Nanobody substitutions against a cyclic nucleotide-binding domain

The target was a cyclic nucleotide-binding domain-containing protein from Actinomycetota, possibly a single domain of it. The site comprised several loops, adjoining strands and nearby helices.

Target sequence: MTIDDLRALPLFADVSDAGLERLAECVAELERDPGQVIALPGDPGSGMFVIREGTVSVELRGDAPIELEDGNFFGELALLTPQATRIGRVRAATKVRLLSIPREDALALVESEPSVALKMLKEIARRFAGVPLDT

Starting nanobody: EVQLVESGGGLVQPGRSLTLSCAASGFTFSKDVMGWYRQAPGKQRELVAAIGVRLTYYADSVKGRFTISRDNAKNSIYLQMNSLRPEDTALYYCARLRLTFRYVIPDYWGQGTQVTVSS

Co-folded model of the target and the binder:
Amino acid sequence: MTIDDLRALPLFADVSDAGLERLAECVAELERDPGQVIALPGDPGSGMFVIREGTVSVELRGDAPIELEDGNFFGELALLTPQATRIGRVRAATKVRLLSIPREDALALVESEPSVALKMLKEIARRFAGVPLDT
Amino acid sequence: EVQLVESGGGLVQPGRSLTLSCAASGFTFSKDVMGWYRQAPGKQRELVAAIGVRLTYYADSVKGRFTISRDNAKNSIYLQMNSLRPEDTALYYCARLRLTFRYVIPDYWGQGTQVTVSS
């Protein structure tokens, strides 16, 4: 995967040239056909995924699935909040192409690239919208 | 103040059963997600089971052997542990959980109850 391919993703569009070089060295590409599982409930966080193409479905039995489309990401809560446990399954809703970023490299990226941290923060805030502040 | 008090731990032989109880106070119990965690020596605390209004979750290592239940009238959750194995030896914690974006995140813990499975 080239640096230009990485820069085309919204999450990485403002990453430094040095940051993109490091990212290109650590990402893995993977594909999934519709219906294939990407992440299982209870798996320890090994890193994060960025959706290059397609739609994934974050499923929990009894609830409507949450869909994430191209340019979005997942796996960030286990990365950023180690005590968080995924209890939903992540499954390909369409054919998907994903980038997998190992945990240590994802944390280093967030720490060294404020543009990534800010974009992730905005999306995480959107995902928590409507959550009551009281207990 | 929020309190979670576990009980029912003990020393048992492999293949036997135990039931853990967790009594909750200081909050409205009926809408919260509750769970059981365990921590073996030298390991991280891991989620074993969770129960909400319409959901249940079990870690793969305990599926088919453990059953979580809740009694809203008694503000309690229970963990029925059957076919216990030495690997189930751990300090078991009750927790109140926040469910968000298909994750659970603990915000209150009990003190724990020890379960030891050995011959």

Residues are numbered sequentially along each chain, without an antibody numbering scheme. Every structure and every effect on binding was computed rather than measured.

In the starting model, the binder's CDR3 ran along target loop Q83 to G88 and reached the helix bearing R127 and F128, while CDR2 lay against target P41, L60 and I87. Each trial made one substitution in the baseline, the best design up to that point.

Trial 1. R102E, in CDR3, was predicted to boost binding greatly. The arginine had lain against target V58, L60 and I66, with a salt bridge to D63 and a hydrogen bond to the A64 backbone. Glutamate kept the main-chain pairing with target I87 and G88 but lay along R86 and hydrogen-bonded to the G75 backbone. Binder Y103 also gained a bond to target G75, and binder T56 one to target R61. These gains apparently outweighed both the lost salt bridge and the like charge of nearby target E76. R102E was carried forward.

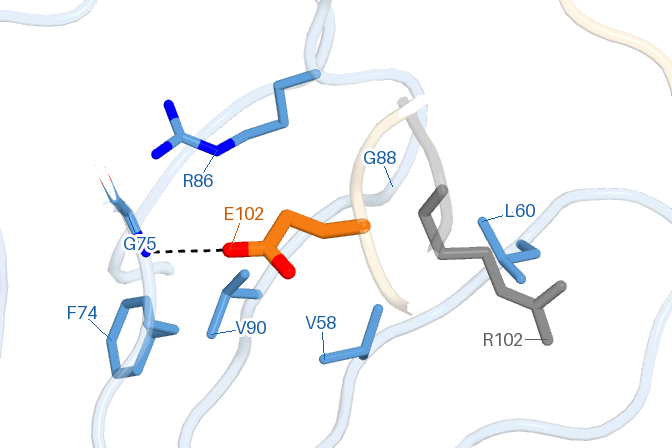
R102E, with the old side chain in gray, the new one in orange, and target residues including V58, L60, G75 and R86 in blue. Here and below, any dashes link polar atoms that lie close in one sampled model; the text counts only contacts that most of the models share.

Trial 2. Y57V, in CDR2, ranked far lower than the baseline. The tyrosine had rested on target P41 and I87, and with valine the nanobody could not be placed reliably. A short, branched side chain probably could not span that surface.

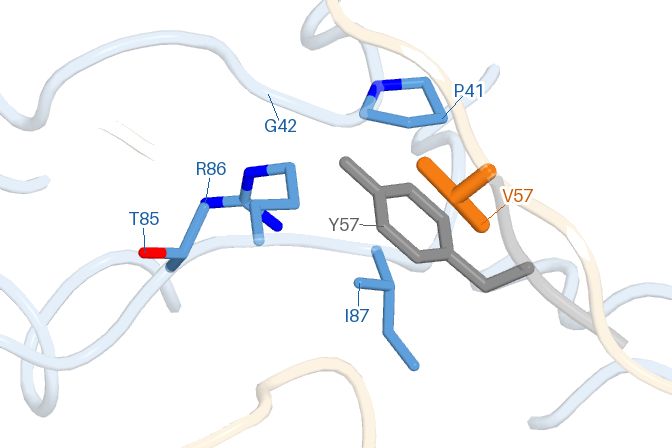
Y57V beside target P41, G42 and I87.

Trial 3. With Y103D, in CDR3, predicted affinity fell sharply. The tyrosine had nestled among target G75, L77, A78, A84, T85 and R86, hydrogen-bonding to R86 and the G75 backbone. Aspartate gave no dependable complex, plausibly because it removed the ring and put a charge in a partly nonpolar pocket.

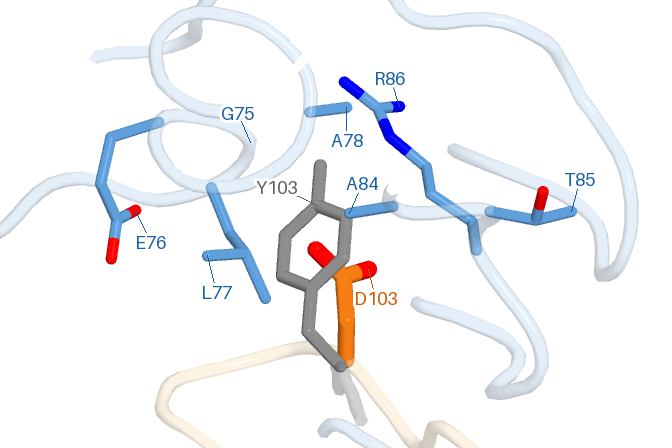
Y103D among target G75, L77, A78, A84 and R86.

Trial 4. L55V, in CDR2, was predicted to impair binding. Leucine had touched target L60, D63 and I87, whereas valine reached only L60, and binder Y103 lost its bond to target G75. Leucine's extra length seemed necessary to bridge the two target loops.

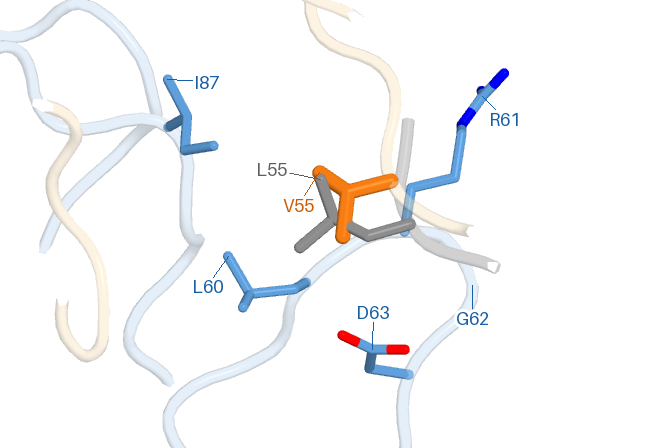
L55V with target L60, D63 and I87.

Trial 5. The R54Y variant, also in CDR2, was predicted to bind much worse. In the baseline, arginine formed a salt bridge with target D63 and a hydrogen bond to the G62 backbone. Tyrosine merely leaned on G62, suggesting that this acidic loop was better served by a positive hydrogen-bond donor than by a ring.

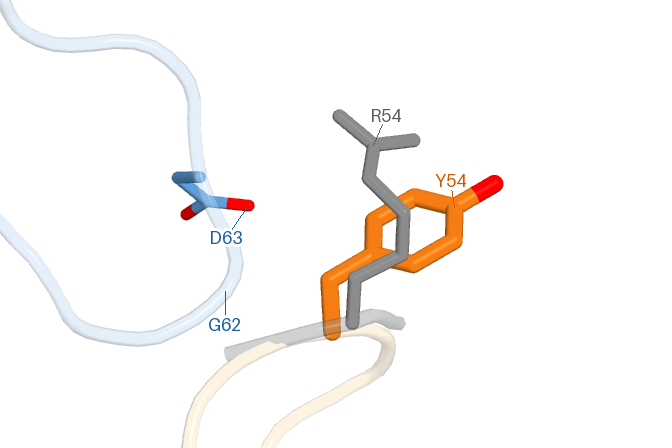
R54Y next to target G62 and D63.

Trial 6. T56L, in CDR2, ranked lower. Threonine's main-chain hydrogen bond with target R61 gave way to simple packing. Binder E102 gained a salt bridge with target R86, but binder L55 left target L60 and binder Y103 lost its bond to target G75. The larger side chain may have shifted how both binder loops sat.

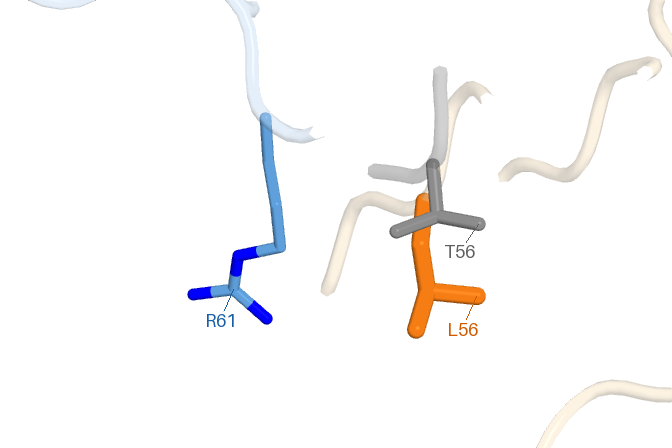
T56L and target R61.

Trial 7. V104L, in CDR3, was predicted to diminish binding substantially. Like valine, leucine paired its backbone with target T85 and touched I87. Elsewhere, binder L55, T56 and Y57 lost their respective contacts with target L60, R61 and P41, while binder V53, L55 and F101 found new ones with target T135, D134 and V58. The added bulk probably displaced CDR2.

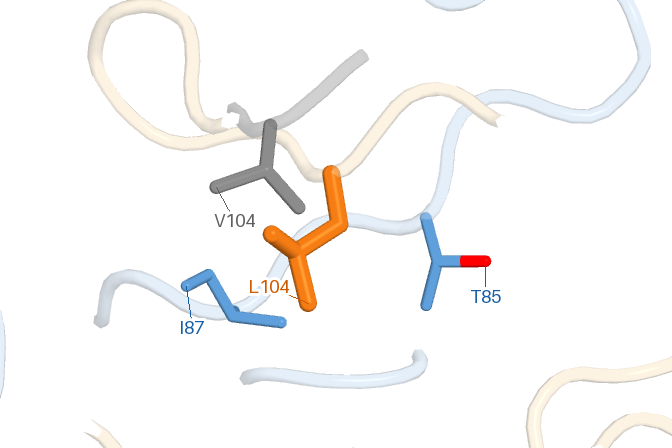
V104L against target T85 and I87.

Trial 8. Y103V ranked far below the baseline. Valine still touched target L77, A84, T85 and R86, but lacked tyrosine's hydrogen bonds and its reach to G75 and A78. Binder E102 no longer sat close to target E76, yet any relief of repulsion apparently could not make up for an underfilled pocket.

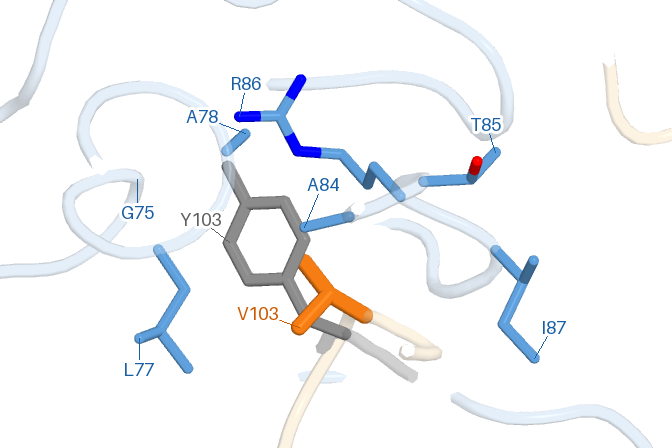
Y103V with target G75, L77, A78, T85 and R86.

Trial 9. Y103P was predicted to impair binding severely. No credible bound arrangement emerged to replace tyrosine's contacts. Proline lacks the aromatic ring and hydroxyl, and it may also have strained the backbone where binder E102 and V104 paired with the target.

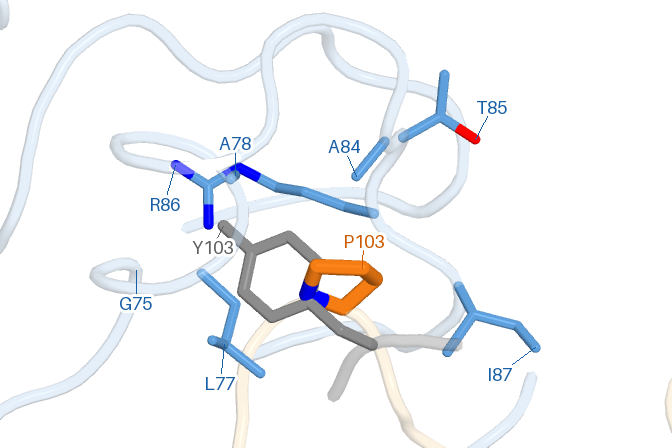
Y103P near target L77, A84, T85 and R86.

Trial 10. Predicted affinity fell with T56N. Asparagine retained threonine's main-chain bond to target R61, so the contacts did not explain the loss. Taken with T56L, the result hinted that a small, beta-branched residue helped shape CDR2.

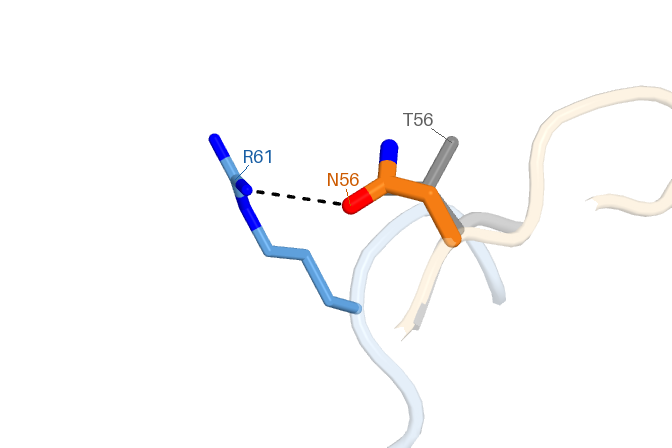
T56N beside target R61.

Trial 11. The Y57K variant was predicted to bind far worse, and its position on the target was uncertain. Lysine has more reach than valine, but a flexible, charged chain was presumably a poor replacement for a flat ring over target P41 and I87.

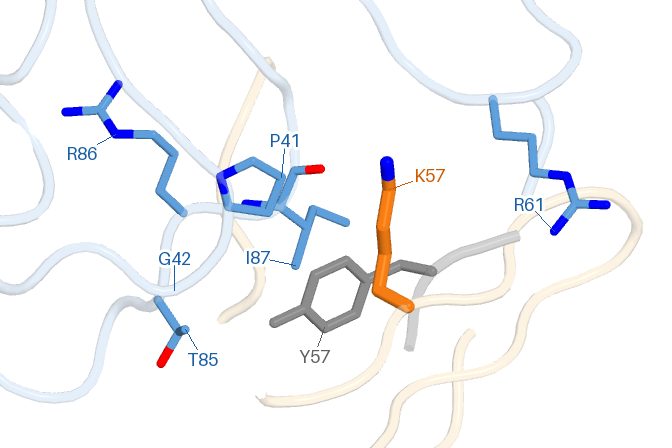
Y57K with target P41, R61, R86 and I87.

Trial 12. Y57W ranked lower than the baseline. Tryptophan preserved the contacts with target P41 and I87 and cost less than valine or lysine had, consistent with a preference for an aromatic face. The contacts did not show why tyrosine did better.

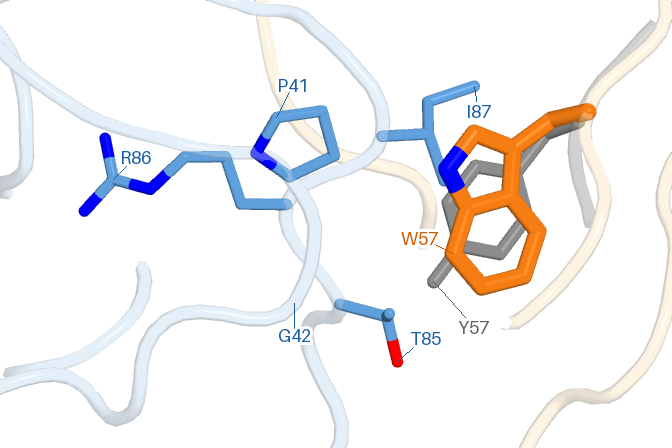
Y57W near target P41, G42 and I87.

Trial 13. E102M was predicted to diminish binding. Methionine kept the main-chain bonds to target I87 and G88 and the contact with R86, and added V58, F74 and V90, but lost the bond to G75. Binder Y103 also lost packing against target G75 and A78, and binder T56 its bond to target R61. As with arginine, hydrophobic contact here seemed worth less than glutamate's polar anchoring.

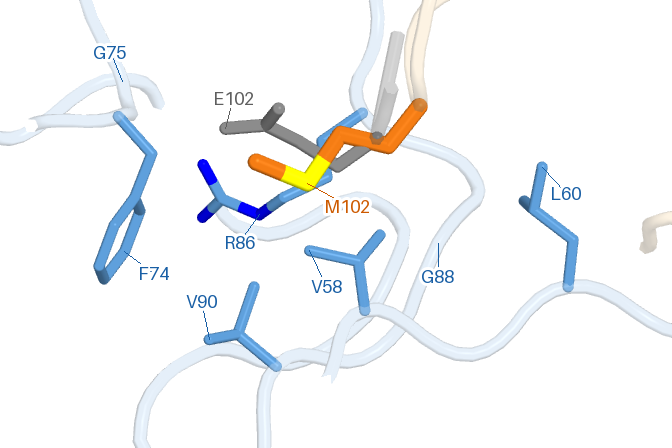
E102M among target V58, F74, G75, R86 and V90.

Trial 14. With T100N, in CDR3, predicted affinity rose. Threonine had touched only target F128, whereas asparagine also reached L77, although binder L99 lost contact with target I87. Spanning the two helical residues may have seated the loop better. T100N joined R102E in the baseline.

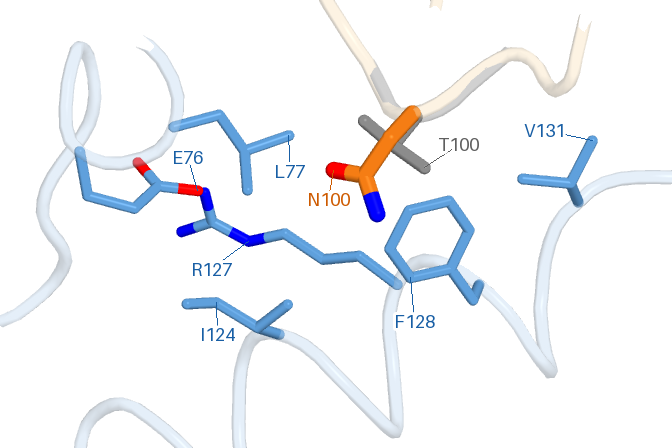
T100N with target L77, I124, R127 and F128.

Trial 15. Y103R ranked far lower than the new baseline. Arginine yielded no trustworthy model of the complex. Although large and able to donate hydrogen bonds, it probably fitted tyrosine's pocket poorly and would have brought a positive charge near target R86.

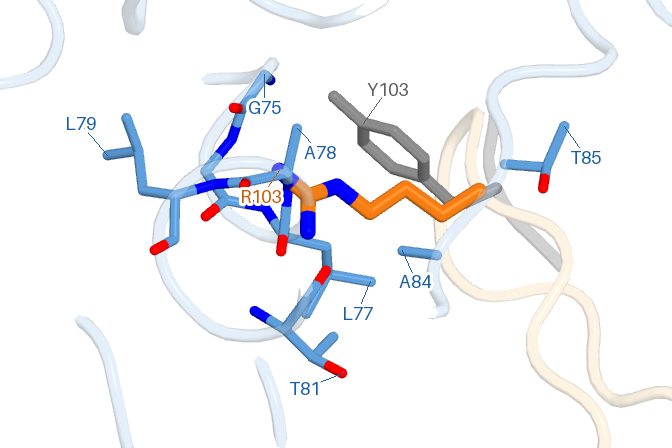
Y103R laid onto the earlier design's pose, with target G75, L77, A78 and A84.

Trial 16. F101L, in CDR3, was predicted to improve binding. Leucine kept phenylalanine's contacts with target L68 and R127 and exchanged I66 for V58. Binder R98 now met target F128, and binder N100 touched target R127 and hydrogen-bonded to the I124 backbone. The smaller hydrophobe probably let CDR3 settle closer to the helix. F101L was carried forward.

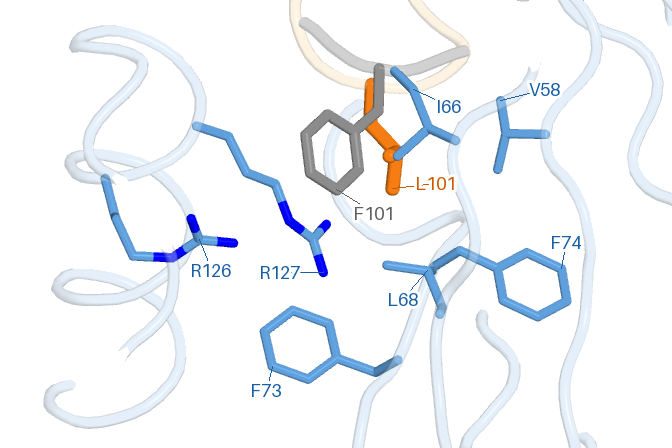
F101L among target V58, I66, L68 and R127.

Trial 17. Y103D, now made alongside N100 and L101, was again predicted to bind much worse. As in trial 3, the nanobody found no reliable placement, so the added helix contacts apparently could not compensate for losing tyrosine's packing and hydrogen bonds.

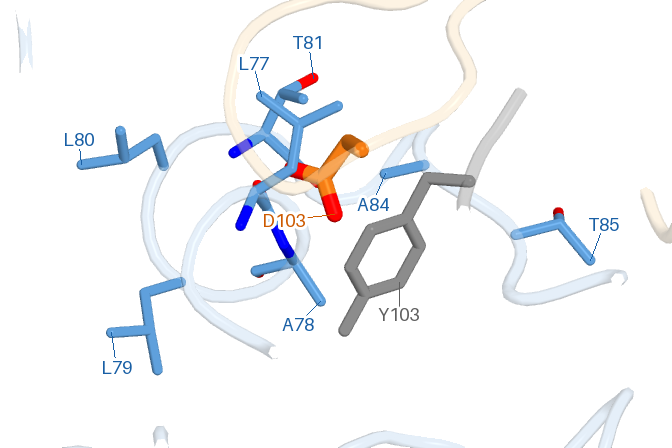
Y103D laid onto the earlier design's pose, with target L77, A78, A84 and T85.

The best design carried R102E, T100N and F101L. It ranked far higher than the start, and its interface was predicted with confidence.

Final nanobody: EVQLVESGGGLVQPGRSLTLSCAASGFTFSKDVMGWYRQAPGKQRELVAAIGVRLTYYADSVKGRFTISRDNAKNSIYLQMNSLRPEDTALYYCARLRLNLEYVIPDYWGQGTQVTVSS

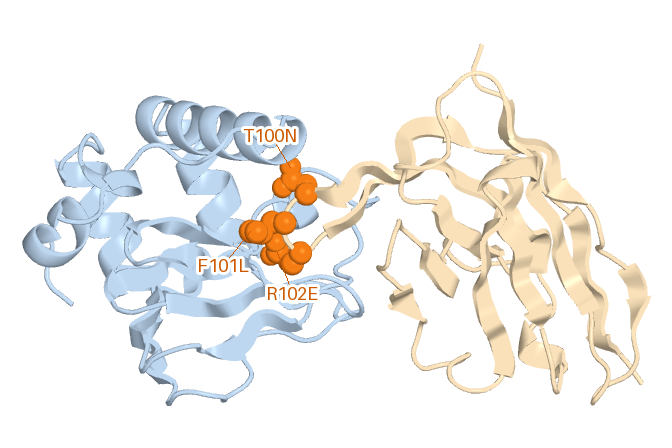
The whole final complex, with the target in pale blue, the binder in pale orange, and side chains that differ from the start as orange spheres.

The predictions favored a CDR3 whose backbone paired with target T85, I87 and G88, anchored by glutamate at binder position 102 and tyrosine at 103, both hydrogen-bonded to the target G75 backbone. Toward the target helix carrying I124, R127 and F128, they preferred asparagine at binder position 100 and a medium-sized hydrophobe, leucine, at 101. Position 104 was better served by compact valine than by leucine.

In CDR2, they favored arginine at 54 opposite target D63, leucine at 55 across target L60 and I87, threonine at 56 beside target R61, and tyrosine at 57 over target P41 and I87. The main things to avoid in the binder were loss of the aromatic ring at 57 or 103, loss of the salt bridge at 54, extra bulk at 104, and arginine or, less severely, methionine at 102.